# Nanobody replacements against a Photobacterium YfcL family protein

The target is a YfcL family protein from Photobacterium: MTIQEFEEKLLQLIDDGIDTATDDELFAGGYLRGHISLAAADCESKNELQLSVMKAKVEQSIIDAKSELSPYDYTLVNLMYKNVFTKI

The starting nanobody, numbered sequentially along its chain: QWQLVESGGGLVQAGGSLRLSCTASGFTVSGNLWGWYRQTAGNEREWVAFIFFDGHTWYADSVKGRFTISRDNAKNTVYLQMNSLKPEDTAVYYCAARTRSPDHMYHWGQGTPVTVSS

Predicted complex (target, then binder):
């Protein structure tokens, strides 16, 4: 599975949940979607094509975003991360 | 101290266009989620469109291909371009922004009414 294929599957899982999502889930899904796409782009630009590397970049970008997010929102984003990444 | 101010609503005929604007003051939304909900009488607010910090957009199925959301971070403003309007788009449109403020999960505007006549 390529970086692009991995990104597409992850984004589709998030997008499949939109119609039934709560306001909290819409926020967390959209926030996570942005970090997934940025991580995929970074992997492609640096020729770092292992999926484990892309996953680690997403995790690190969520950790780095902790200063922008309330503790409640940070928890929502981490829950969304686990929910989406366990389905792939 | 903080507020969201919507503008651009009004009466328009079916097939017409409107452009809604929402300007934030008292806080910055550049790192957060920003978007639009709408509400018809007797119903809960439903989401319409969101724009995220990286520029990705989400649209409700009912508006895909007709509505376009954009943002101008320098003006602290989000826009909703509504084309090919239908009578079922009639609603009060609310701007909503989610920030790091612990006092509010969402900041809401006052709403701007949109009426689409047949």
């Amino acid at each position: 599975m390529t970086i692009q294929e991995f990104e597409e599957k992850l984004l589709q899982l998030i997008d499949d949940g939109i119609d039934t999502a709560t306001d909290d889930e819409l926020f967390a899904g959209g926030y996570l979607r942005g970090h997934i796409s940025l991580a995929a782009a970074d992997c492609e630009s640096k020729n770092e094509l292992q999926l484990s590397v892309m996953k680690a970049k997403v995790e690190q970008s969520i950790i780095d975003a902790k200063s922008e997010l309330s503790p409640y929102d940070y928890t929502l984003v981490n829950l969304m991360y686990k929910n989406v990444f366990t389905k792939i | 101290q903080w507020q969201l101010v919507e503008s651009g609503g009004g009466l328009v005929q079916a097939g017409g266009s409107l452009r809604l604007s929402c300007t934030a003051s008292g806080f910055t939304v550049s790192g957060n989620l920003w978007g639009w909900y709408r509400q018809t009488a007797g119903n809960e607010r439903e989401w319409v469109a969101f724009i995220f910090f990286d520029g990705h957009t989400w649209y409700a199925d009912s508006v895909k291909g007709r509505f376009t959301i954009s943002r101008d971070n320098a003006k602290n403003t989000v826009y909703l371009q509504m084309n090919s309007l239908k009578p079922e788009d009639t609603a009060v449109y609310y701007c909503a922004a989610r920030t790091r403020s612990p006092d509010h999960m969402y900041h809401w505007g006052q709403g701007t009414p949109v009426t689409v006549s047949s």

All structures and changes in binding here are computed predictions, not measurements.

## W58F

Replacing tryptophan with phenylalanine in the nanobody's CDR2, W58F, gives a predicted loss against the start, our initial baseline. The ring shrinks and loses its hydrogen-bond donor, but neither design docks reliably enough for contacts to explain the result.

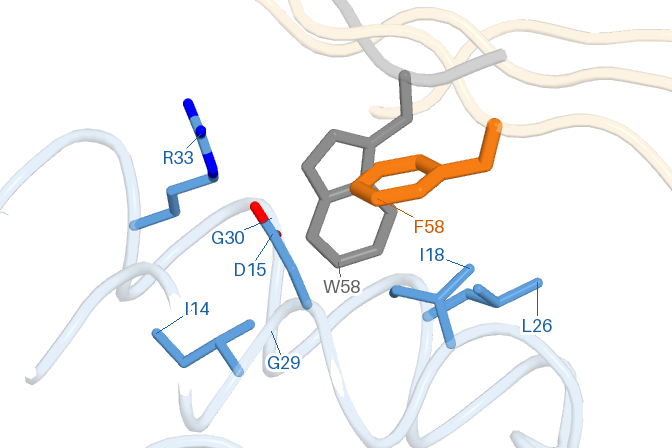
W58F, with the old side chain gray, the new one orange, and target residues including D15, I18 and R33 blue. Each close-up shows one of several predicted models, with close polar atoms joined by dashes; the text follows the consensus of the predictions, so the two can differ.

## H56Y and R98L

H56Y in CDR2, together with R98L in CDR3, is predicted to weaken binding. One enlarges a ring and the other removes a charge, but their effects cannot be separated or traced to contacts.

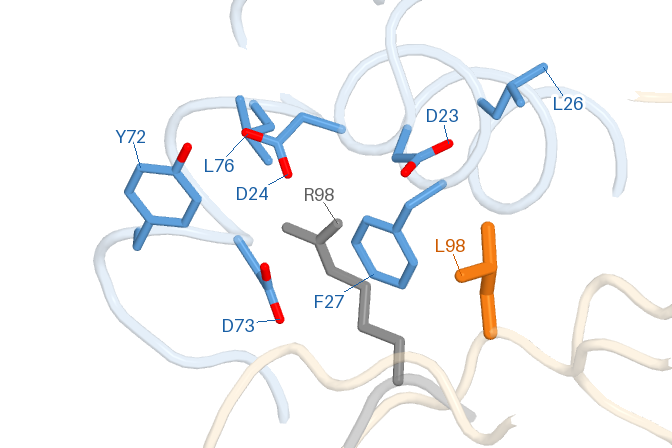
R98L with target residues including D24, F27 and D73.

## R98F

The R98F mutant is also predicted to bind more weakly. An aromatic ring replaces a flexible, charged side chain, and the binding geometry remains too uncertain to interpret.

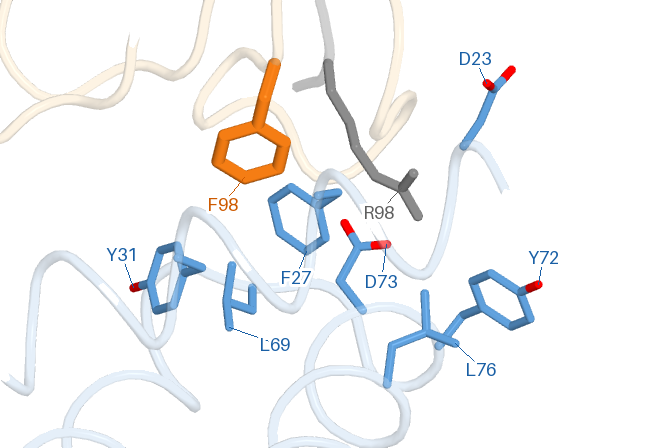
R98F with target residues including F27, Y31 and Y72.

## F50Y and W58A

Pairing F50Y and W58A in CDR2 brings a predicted loss. The first adds a hydroxyl and the second removes a large ring system. No dependable structure shows which matters, and the start remains the baseline.

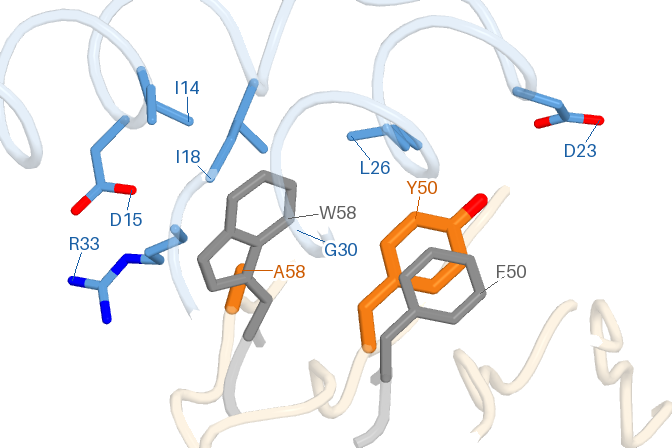
F50Y and W58A with target residues including I18, D23 and L26.

## L33M

With L33M in CDR1, the nanobody is predicted to bind far more tightly. It now adopts a well-defined position, with M33 against target F27. Unbranched methionine is more flexible than leucine and may fit that aromatic ring better. This mutant becomes the baseline.

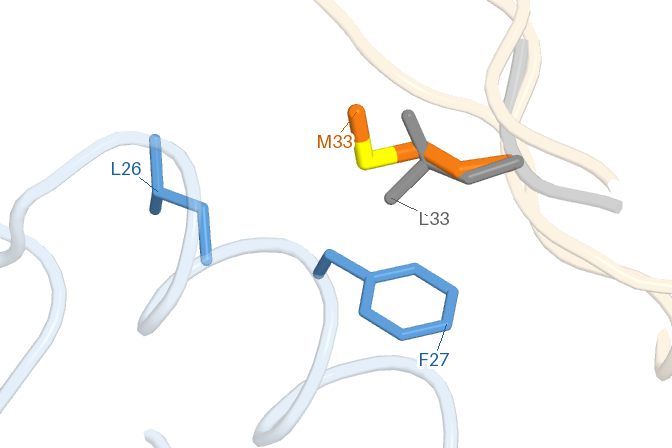
L33M with target L26 and F27.

## F52L and W58R

Combining F52L and W58R in CDR2 causes a large predicted loss. In the baseline, F52 rests on target G30, while W58 covers target I14, I18, L26, G29, G30 and R33 and hydrogen-bonds to D15. Glycines leave room for flat rings against a helix, so removing both aromatics may explain why the mutant no longer docks convincingly.

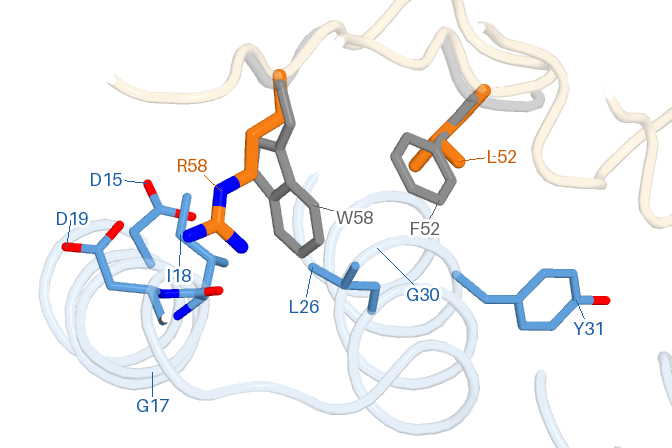
F52L and W58R overlaid on the baseline pose, with target residues including D15, I18 and G30.

## W58R

On its own, W58R is predicted to bind far more weakly. Arginine forms a salt bridge with target D15 and still touches I18, but leaves the rest of the patch and brings positive charge near target R33. Lost packing and repulsion probably outweigh both the bridge and a new contact between binder M33 and target L26.

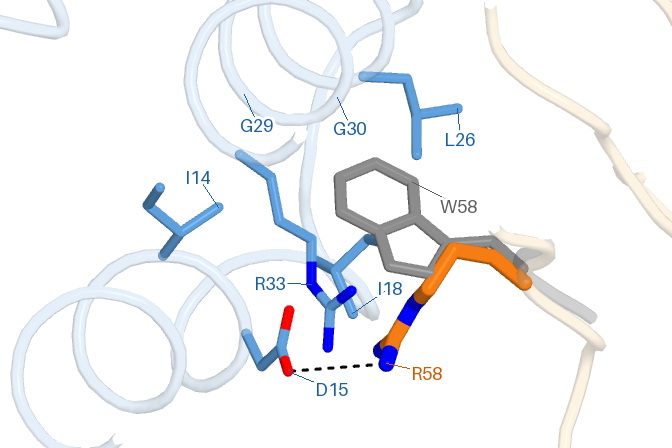
W58R with target residues including D15, I18 and R33.

## R100N and M105R

Two CDR3 replacements, R100N and M105R, yield a predicted gain. Where R100 leans on target E68, N100 hydrogen-bonds to its backbone. M105 has no consistent partner, whereas R105 forms a salt bridge with target D24 and lies against Y72. Binder M33 also reaches target L26.

The positive charge may be better placed for this acidic surface, although neither replacement can be credited alone. Both enter the baseline.

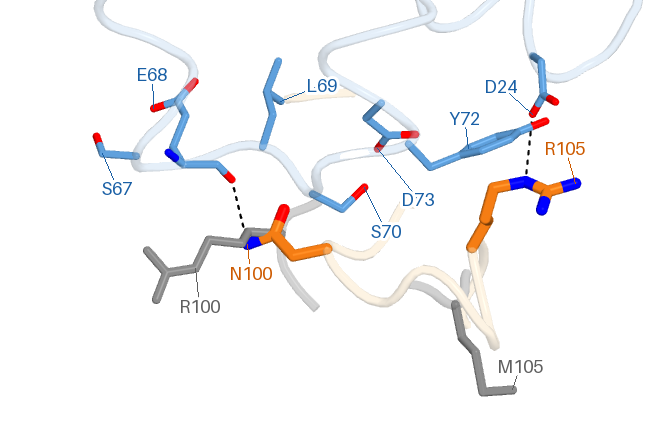
R100N and M105R with target residues including D24, E68 and Y72.

## W58Y

A large predicted loss follows W58Y. Tyrosine keeps the hydrogen bond to target D15 and contacts with I18, G30 and R33, but misses I14, L26 and G29. Tryptophan's breadth therefore seems to matter beyond its ability to donate a hydrogen bond.

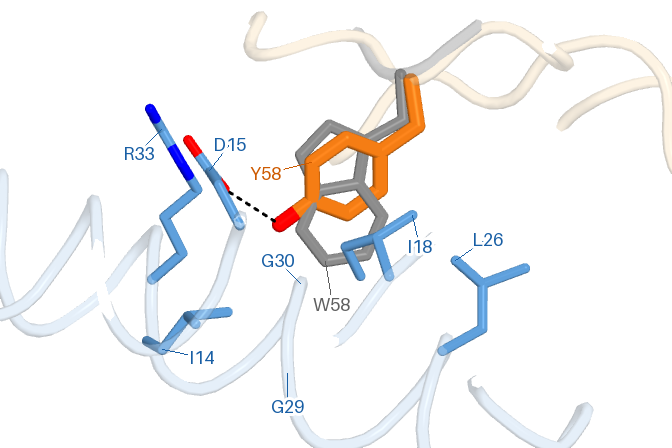
W58Y with target residues including I14, D15 and L26.

## F53I

The CDR2 mutant F53I is predicted to bind much more weakly. Phenylalanine nestles against target Y31, G34, H35 and L38, while isoleucine only grazes Y31 and E68. Binder D54 also loses contact with target G34. The shorter, branched side chain apparently cannot cover the same stretch of helix.

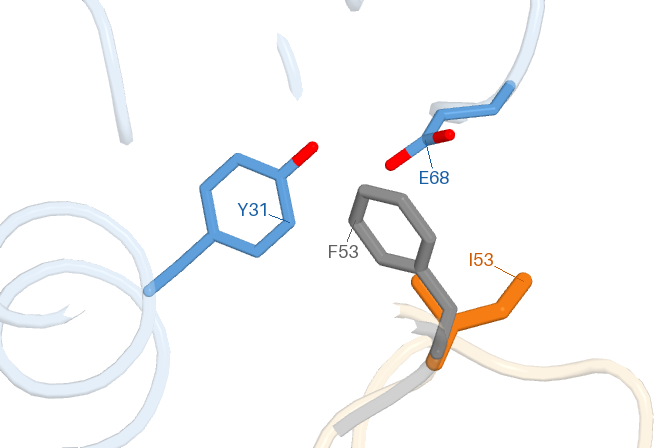
F53I with target Y31 and E68, the old binder overlaid on the new pose.

## F52I

F52I, one position earlier, sharply weakens predicted binding. Isoleucine still touches target G30, but binder W58 loses its contact with target R33, and binder R105 its salt bridge to target D24. The ring may help seat the wider interface.

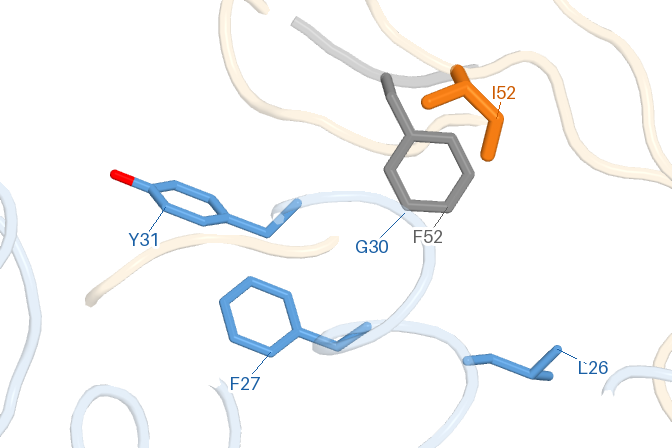
F52I with target L26, F27, G30 and Y31.

## N100P

Introducing proline into CDR3 with N100P produces a large predicted loss. P100 contacts target Y31, E68 and L69, and binder S101 gains a backbone hydrogen bond to target E68. However, the asparagine's hydrogen bond disappears, and binder R105 loses target D24 and Y72. Proline's rigidity may reshape the loop at the arginine's expense.

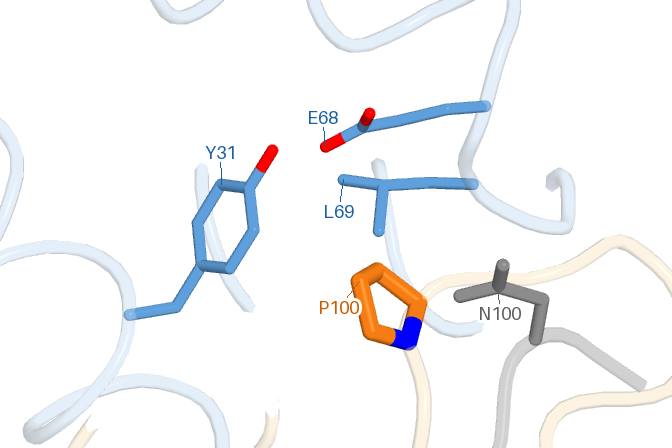
N100P with target Y31, E68 and L69, the old binder overlaid on the new pose.

## F52P and W58Y

The mutant carrying F52P and W58Y is predicted to bind far more weakly. Both rings over target G30 change, and the nanobody can no longer be placed reliably. W58Y is unfavorable alone, so proline's share is unclear.

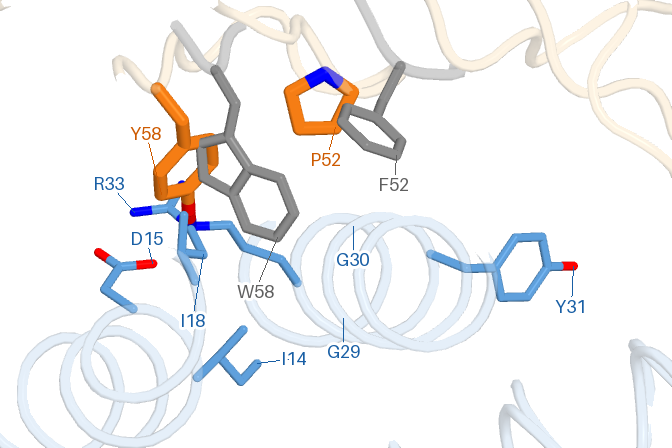
F52P and W58Y with target residues including D15, G30 and R33.

## Y106L

Y106L in CDR3 leads to a predicted loss. Tyrosine presses against target D23 and hydrogen-bonds to its backbone, whereas leucine lacks a hydroxyl and scarcely reaches it. A new contact between binder F50 and target L26 apparently does not compensate.

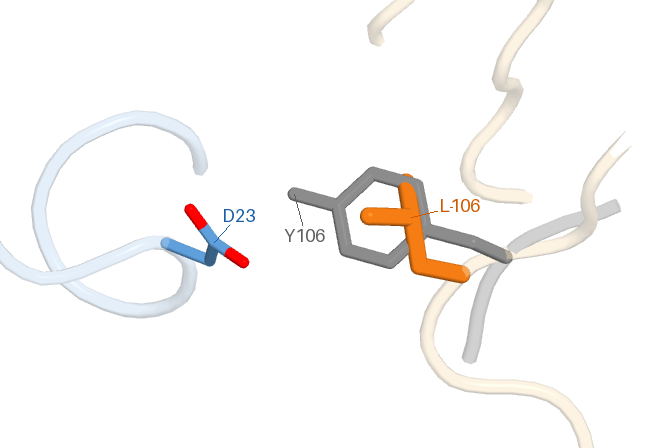
Y106L with target D23.

## R98L

Made alone on this baseline, R98L is predicted to bind more tightly. Leucine gives up arginine's salt bridges to target D24 and D73 but keeps contact with F27, and the nanobody shifts. Binder M33 moves from target L26 to G30, binder F52 reaches target R33, and binder H56 hydrogen-bonds to target D15. Binder Y37 loses its hold on target D23.

Leucine suits the nonpolar ring, and the bridges may be dispensable because binder R105 now pairs with both aspartates. The earlier predicted losses with R98F and with H56Y plus R98L arose in the starting sequence, suggesting that context matters. R98L joins the baseline.

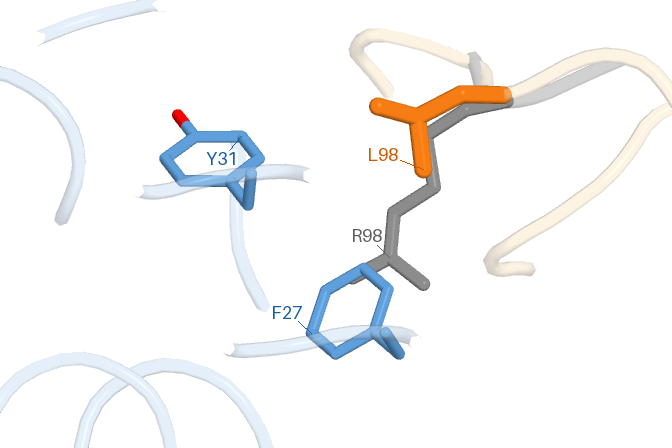
R98L with target F27 and Y31, the old binder overlaid on the new pose.

## Y106A

Trimming the CDR3 tyrosine with Y106A results in a large predicted loss. Y106 now only brushes target F27, and alanine finds no lasting partner, so direct contacts explain little. The nanobody shifts, separating binder L98 from target F27 and binder D61 and K64 from target D19, which breaks the lysine's salt bridge. Tyrosine may support the binding orientation indirectly.

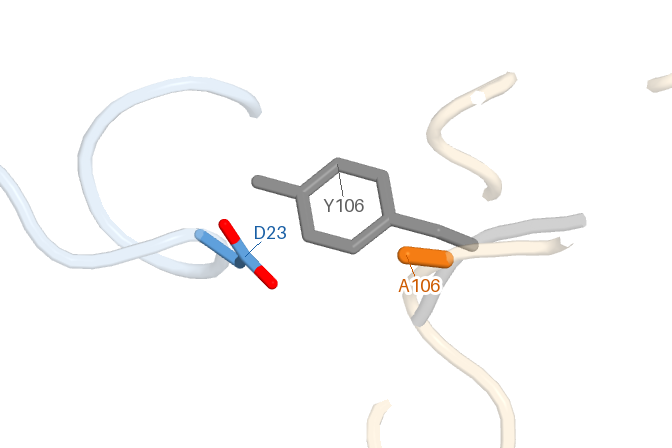
Y106A with target D23, the old binder overlaid on the new pose.

## D54G and Y59L

Predicted binding is much weaker with D54G and Y59L in CDR2. In the baseline, D54 forms a salt bridge with target R33, while Y59 skims target I18. Losing the charge or loosening the loop could be responsible, but the mutant's placement is uncertain and neither replacement is tested alone.

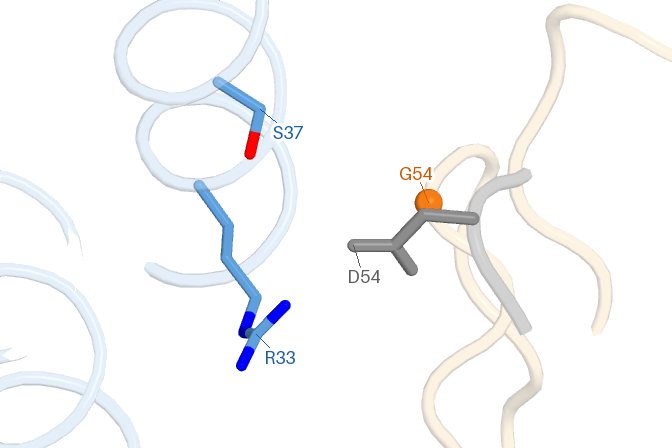
D54G overlaid on the baseline pose, with target R33 and S37.

## W58Y and Y59I

Together, W58Y and Y59I give a large predicted loss. No trustworthy arrangement of the complex emerges. Shrinking W58 plausibly sacrifices packing on target I14 and L26 again, while the effect of replacing binder Y59, at the edge of target I18, remains unresolved.

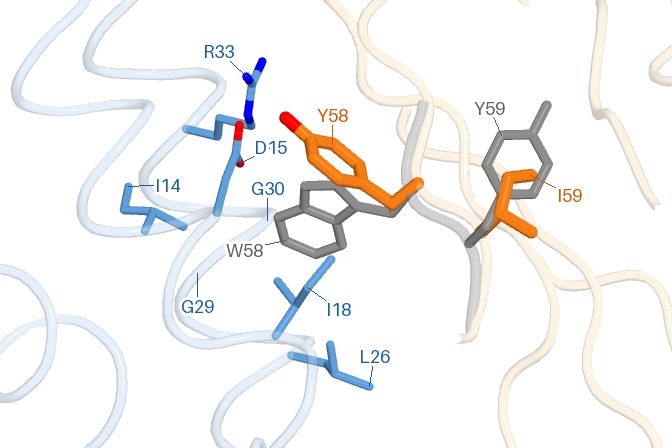
W58Y and Y59I overlaid on the baseline pose, with target residues including I14, I18 and L26.

## What this target wants from a binder

The best design carries L33M, R98L, R100N and M105R. It is predicted to bind far more tightly than the start, with a confidently modelled interface.

Its sequence is: QWQLVESGGGLVQAGGSLRLSCTASGFTVSGNMWGWYRQTAGNEREWVAFIFFDGHTWYADSVKGRFTISRDNAKNTVYLQMNSLKPEDTAVYYCAALTNSPDHRYHWGQGTPVTVSS

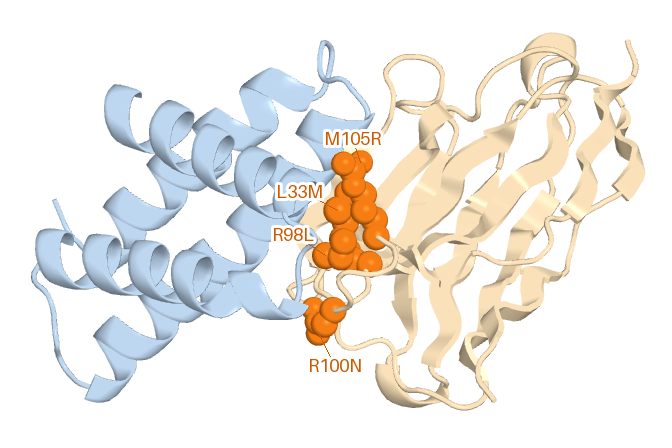
The final complex, with the target pale blue, the binder pale orange and side chains that differ from the start as orange spheres.

The predictions favor broad aromatic side chains in CDR2. Binder W58 spans target I14, I18, L26, G30 and R33 while hydrogen-bonding to D15, and binder F52 also covers target G30 and R33. Polar partners surround them: binder D54 and H56 engage target R33, and framework K64 pairs with target D19.

Elsewhere in the binder, they favor flexible methionine at 33 and, once the other replacements are present, leucine at 98 against target F27. Asparagine at 100 beside target E68 is favored together with arginine at 105, which bridges target D24 and D73.

The predictions argue against smaller or charged residues at binder position 58, proline at 100, and aliphatic replacements for F52, F53 or Y106, even though the last two are not prominent contacts in the final model.